Reshaping a minibinder against a DUF3127 domain-containing protein

A phenylalanine projects from a strand of the target, a DUF3127 domain-containing protein, with a glycine and a second phenylalanine close by. The starting design, a helical minibinder of 71 residues, lays its third and fourth helices across this patch. All structures and outcomes here are computed predictions, untested by experiment.

Target sequence: MEVIGKIKLINETQTFGSNGFRKREMVITTDEQYPQMILIEFIQDKVDLLNNYQVGQDVKVSINLRGREWINPQGEAKYFNAIQGWRIENLQQAAPQNMPPVDQFQPAPDLNTEEPDDLPF

Starting binder: SMEEAMVLRALDELLKEEGGSPEKVVEGLIRIHEEVPFSKSLINKIFDRVAEKLGRLEAADILTEFQRRIQ

The patch consists of target F16, G17 and F21, bordered by charged residues including K23 and E41. Each variant makes one swap in the working design, the best binder so far.

Under the F47→Y variant, interaction with the target is predicted to be essentially unaffected. From the binder's third helix, either ring rests against target F16, G17 and F21, and binder L57 picks up a contact with target I43. The added hydroxyl seems tolerated but unhelpful, and F47 stays.

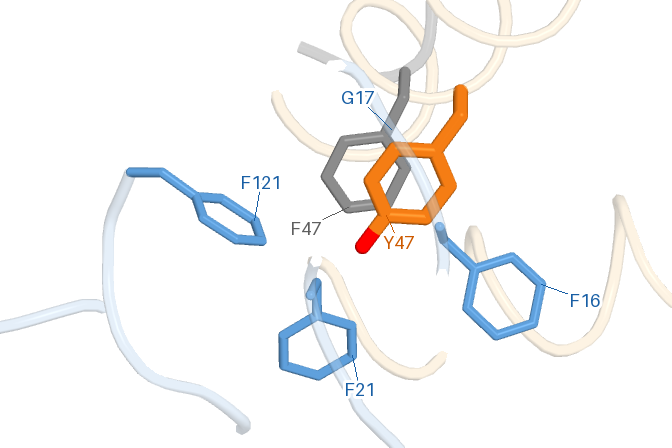
F47→Y beside target F16, G17 and F21, with the old side chain gray, the new one orange and target residues blue. Here and below, any dashes link polar atoms that lie close in one sampled model; some don't hold up in repeat predictions, and the text doesn't count them.

Scoring D61→S suggests better binding to the target. This fourth-helix aspartate forms a salt bridge with target K23 but also lies near the negative charges of target E25 and E41. Serine only grazes K23, so relief from repulsion probably outweighs the lost bridge. The working design takes S61.

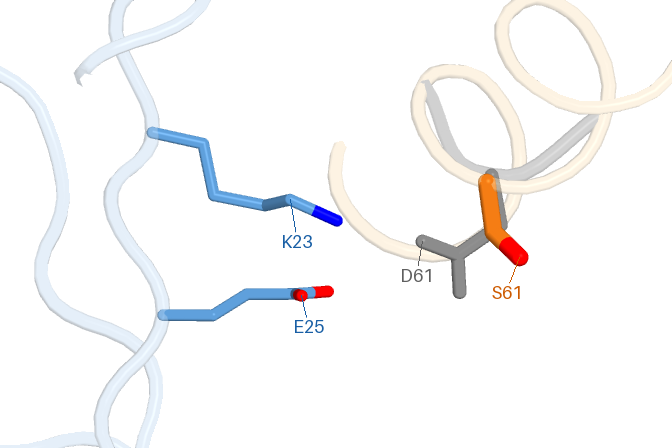
D61→S with target K23 and E25.

For N44→D, the predicted outcome is a large loss of affinity. Like asparagine, this third-helix aspartate touches target G17, and it adds a hydrogen bond to that residue's backbone. However, the binder shifts, bringing its A60 against target F21 and breaking the backbone hydrogen bond between its L54 and target R68. The new charge may unsettle the wider fit, and N44 is kept.

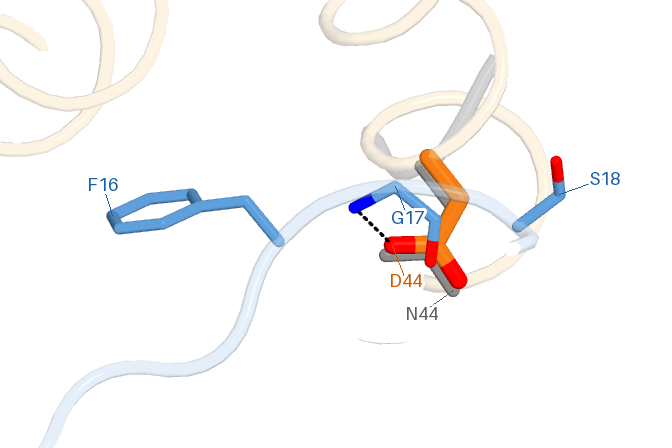
N44→D near target F16, G17 and S18, with the old binder laid onto the new pose.

Under the L57→I variant, binding is expected to be disfavoured. Leucine on the fourth helix lies against target K23 and E41, whereas isoleucine meets target I43 and R66. Branching nearer the backbone may redirect the side chain, and a new salt bridge from binder E58 to target R68 does not compensate. L57 remains.

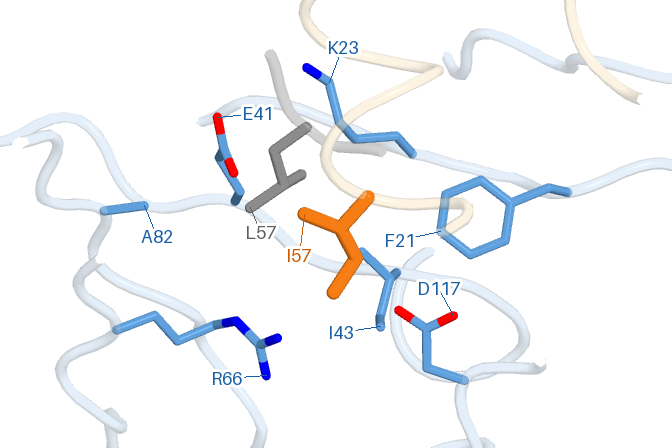
L57→I among target K23, E41, I43 and R66.

Scoring F47→I suggests much poorer binding. The ring that covered target F16, G17 and F21 is gone, and the binder can no longer be placed reliably. Since isoleucine is also hydrophobic, the patch probably needs the breadth of an aromatic face. The swap is dropped.

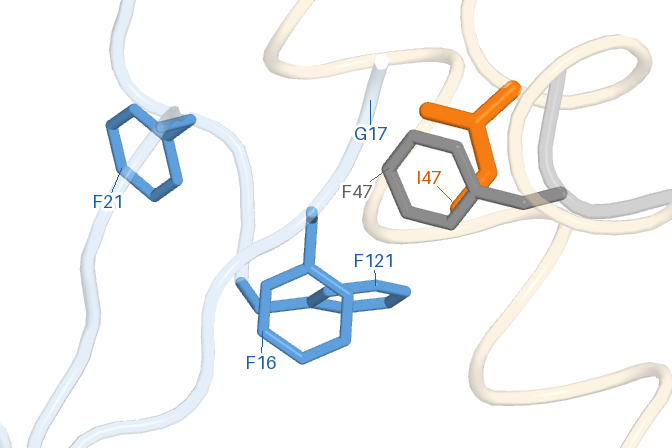
F47→I with target F16, G17 and F21.

For L54→E, the computed result is a steep fall in affinity. This third-helix position trades its backbone hydrogen bond with target R68 for a salt bridge to the same residue. Meanwhile, binder L57 leaves target K23 and E41 for I43. The charge pair apparently cannot repay the disturbed fit, so L54 stays.

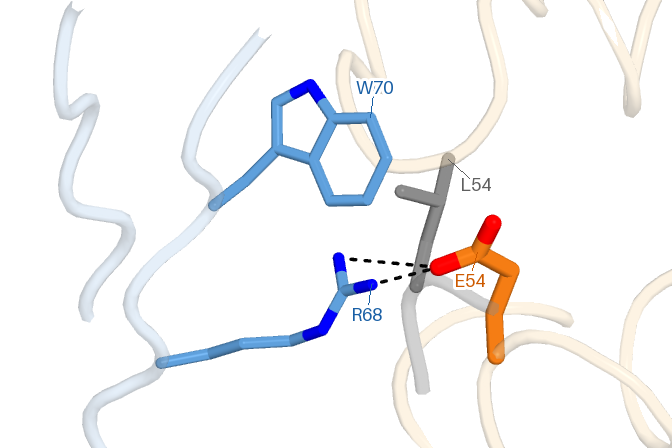
L54→E beside target R68 and W70.

Under the F47→N variant, interaction is predicted to be strongly disfavoured. No dependable binding arrangement emerges. A small polar amide is presumably a poor substitute for a ring against target F16, G17 and F21, and the working design is unchanged.

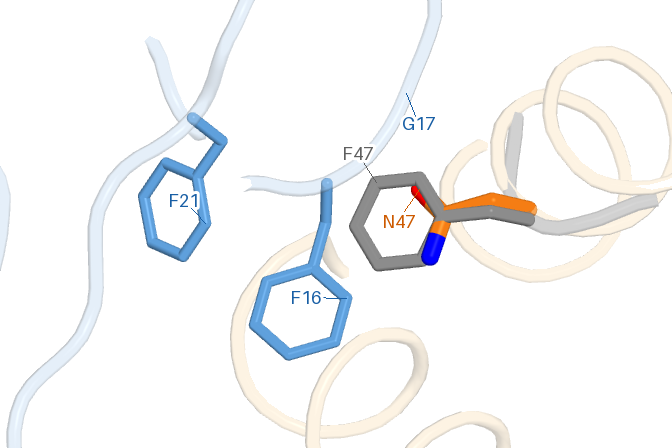
F47→N near target F16, G17 and F21.

Scoring F47→V suggests far weaker binding, again with the binder's placement uncertain. Valine is nonpolar but short, and probably cannot span target F16 and F21 as phenylalanine does. Of the replacements tried, only aromatic tyrosine preserves that packing. F47 is retained.

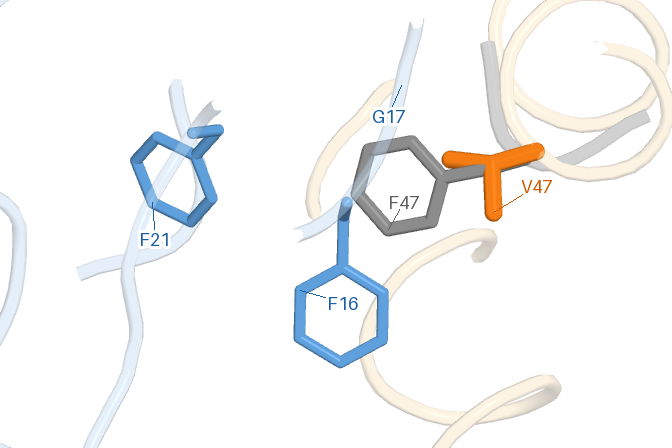
F47→V alongside target F16, G17 and F21.

For G19→P, the predicted outcome is a loss of affinity. This binder loop glycine brushes target W70 and F80, while proline makes no lasting contact. The binder moves, its E58 meeting target R68 and its A60 meeting target F21. Its L54 loses the bond to R68, and its L57 exchanges target K23 and E41 for I43. Proline's rigid backbone may distort the loop, and G19 stays.

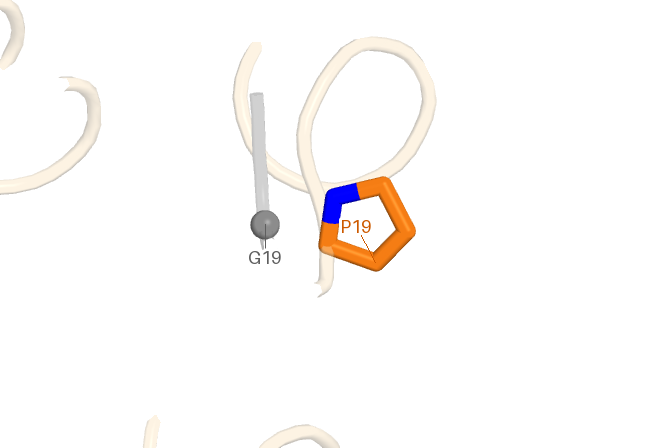
G19→P with the old binder laid onto the new pose and no target residue close enough to draw.

Under the G19→S variant, binding is expected to be heavily disfavoured. Serine keeps a faint contact with target W70 and loses the one with F80. So small a difference does not explain the size of the drop, though the loop may need a backbone shape that glycine adopts most easily. The swap is discarded.

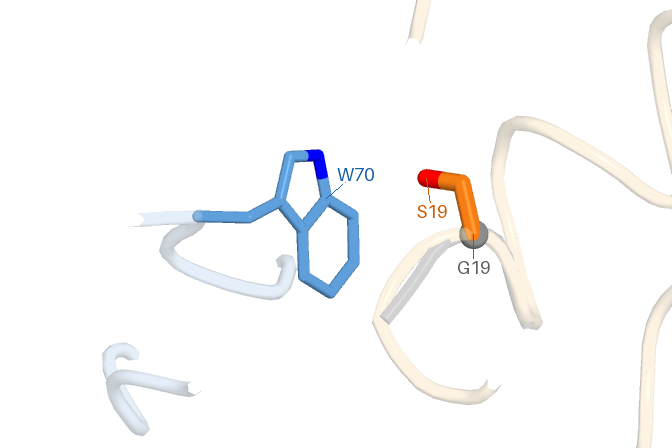
G19→S near target W70, with the old binder superimposed on the new pose.

Scoring L57→E suggests poorer binding. Leucine's packing against target K23 and E41 gives way to glancing contacts with those residues and with F21, I43 and Q84. Glutamate offers less nonpolar surface and may be repelled by E41. Together with isoleucine, it points to a preference for leucine's shape, which is kept.

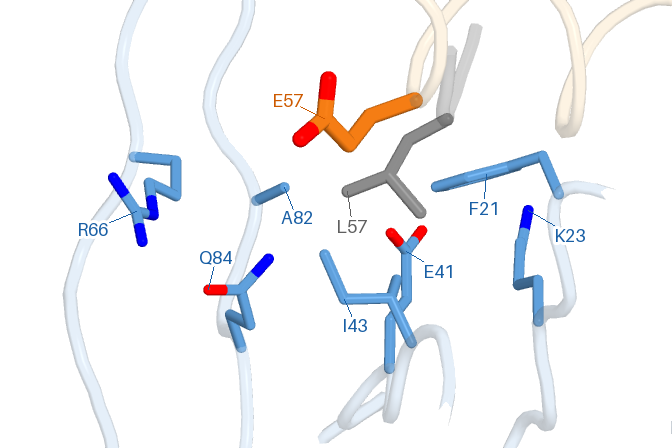
L57→E among target F21, K23, E41, I43 and Q84.

For G19→V, the modelled outcome is lower affinity. Valine only skims target W70, and the binder shifts so that its P22 meets W70 while its L57 leaves target K23 and E41. Rigid, polar and branched replacements all fare worse, consistent with a loop that relies on glycine's flexibility or small size. G19 remains.

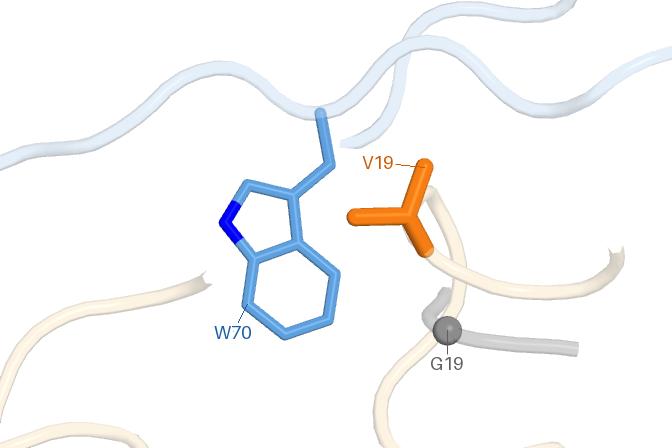
G19→V beside target W70.

Under the L54→Y variant, interaction is predicted to be disfavoured. The backbone hydrogen bond to target R68 fades to a light touch. Binder S21, E23 and D48 gain contacts with target W70, K78 and G17, respectively, but binder L57 and A60 lose target K23, and L57 also loses E41. The bulky ring may disturb the seating of the fourth helix, and it is not adopted.

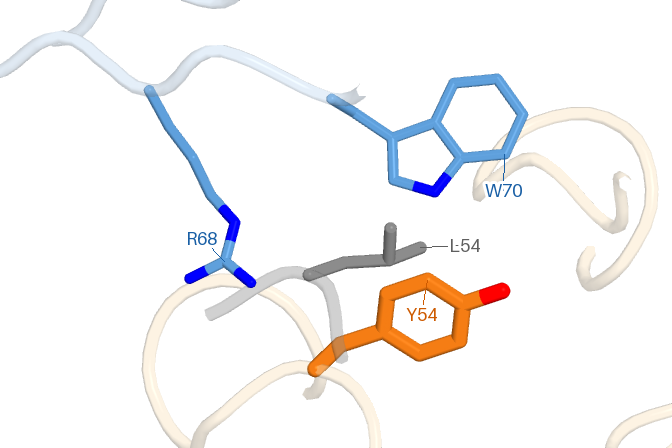
L54→Y with target R68 and W70.

Scoring L54→M suggests roughly unchanged binding. Methionine also gives up the backbone bond and hardly reaches target R68, but binder E58 forms a salt bridge there, while binder S21 meets target W70 and binder A60 meets target F21. Unlike glutamate and tyrosine, this flexible nonpolar side chain leaves binder L57's contacts intact, which may explain its tolerance. With no clear gain, L54 stays.

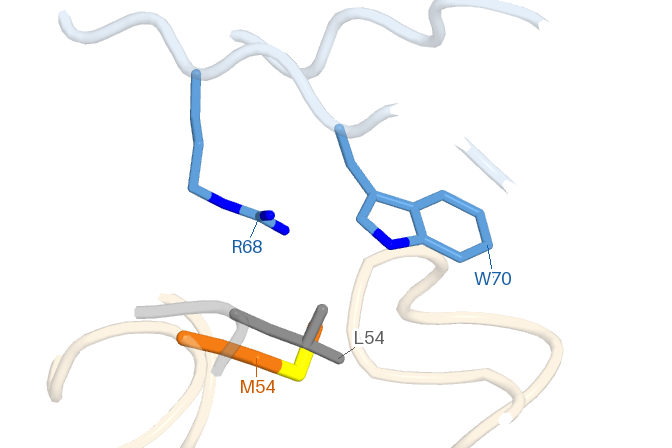
L54→M near target R68 and W70.

For S21→D, the predicted outcome is a gain of affinity. The binder's loop serine has no stable partner, whereas aspartate rests against target W70 and forms a salt bridge with target K78. Target R68 loses its bond to binder L54 but gains a backbone hydrogen bond with binder G20 and a salt bridge with binder E58. Complementary charge plausibly anchors the loop, and D21 joins S61 in the working design.

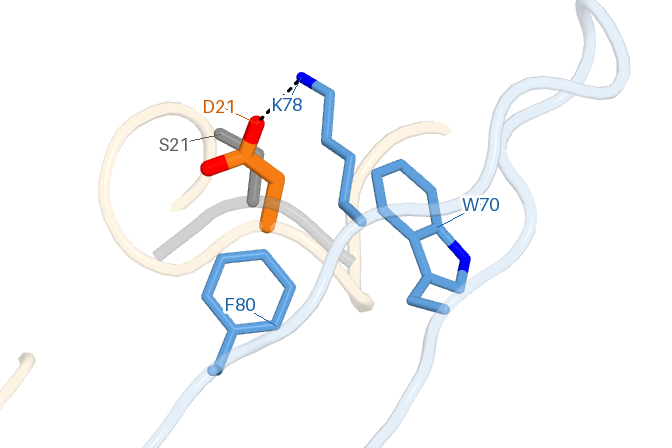
S21→D with target W70, K78 and F80, the old binder laid onto the new pose.

Under the E35→R variant, interaction with the target is expected to be favoured. Neither side chain at this second-helix position touches the target consistently, so contacts do not explain the gain. The charge reversal might act through long-range electrostatics or the binder's own fold. R35 is carried forward.

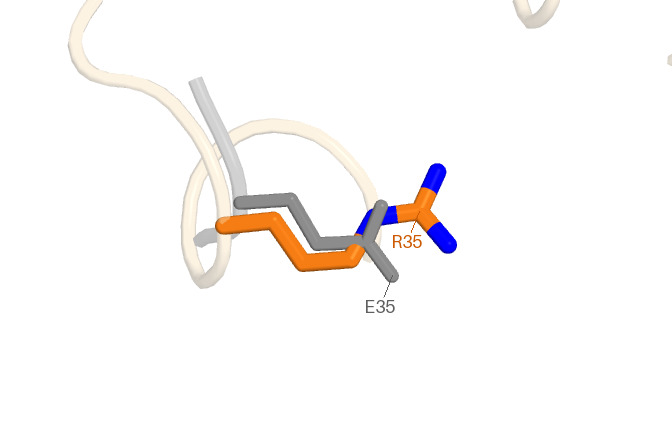
E35→R, with no target residue close enough to draw.

The best design overall carries S21→D/E35→R/D61→S and is predicted to bind far better than the starting binder.

Final binder: SMEEAMVLRALDELLKEEGGDPEKVVEGLIRIHERVPFSKSLINKIFDRVAEKLGRLEAASILTEFQRRIQ

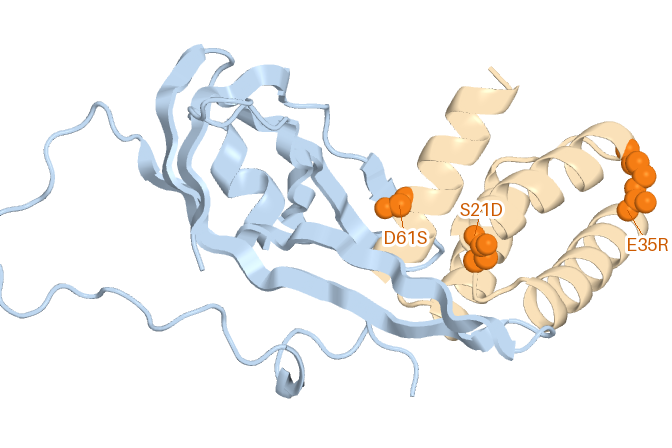
The whole final complex, with the target pale blue, the binder pale orange and side chains that differ from the start as orange spheres.

Against this target, the predictions favour an aromatic ring at binder position 47, covering target F16, G17 and F21, with binder R56, A60 and L63 packing around the same patch. Polar contacts surround this core in the final model: binder N44, D48 and T64 form hydrogen bonds with target G17, S18 and Q14, respectively, and binder R56 pairs with target D117. Of these supporting positions only 44 is varied, and there the neutral amide is strongly preferred to the acid.

Facing target K23 and E41, the predictions favour leucine at binder position 57 and a small neutral residue at 61, where serine ends up hydrogen bonded to both. In the binder loop they favour glycine at 19 and aspartate at 21, the latter reaching target W70, K78 and F80, while binder G20 and E58 hold target R68. Leucine or methionine suits position 54, and arginine is preferred to glutamate at 35 for reasons that remain unclear.

The predictions argue against removing the ring at binder position 47, replacing G19, putting tyrosine at 54 or isoleucine at 57, and placing acids at 44, 54, 57 or 61. A salt bridge is best judged by its surroundings, since it can come with nearby like charges or lost packing. Every variant in which position 57 loses its close fit against target K23 and E41 is predicted to bind more weakly, whatever it gains elsewhere.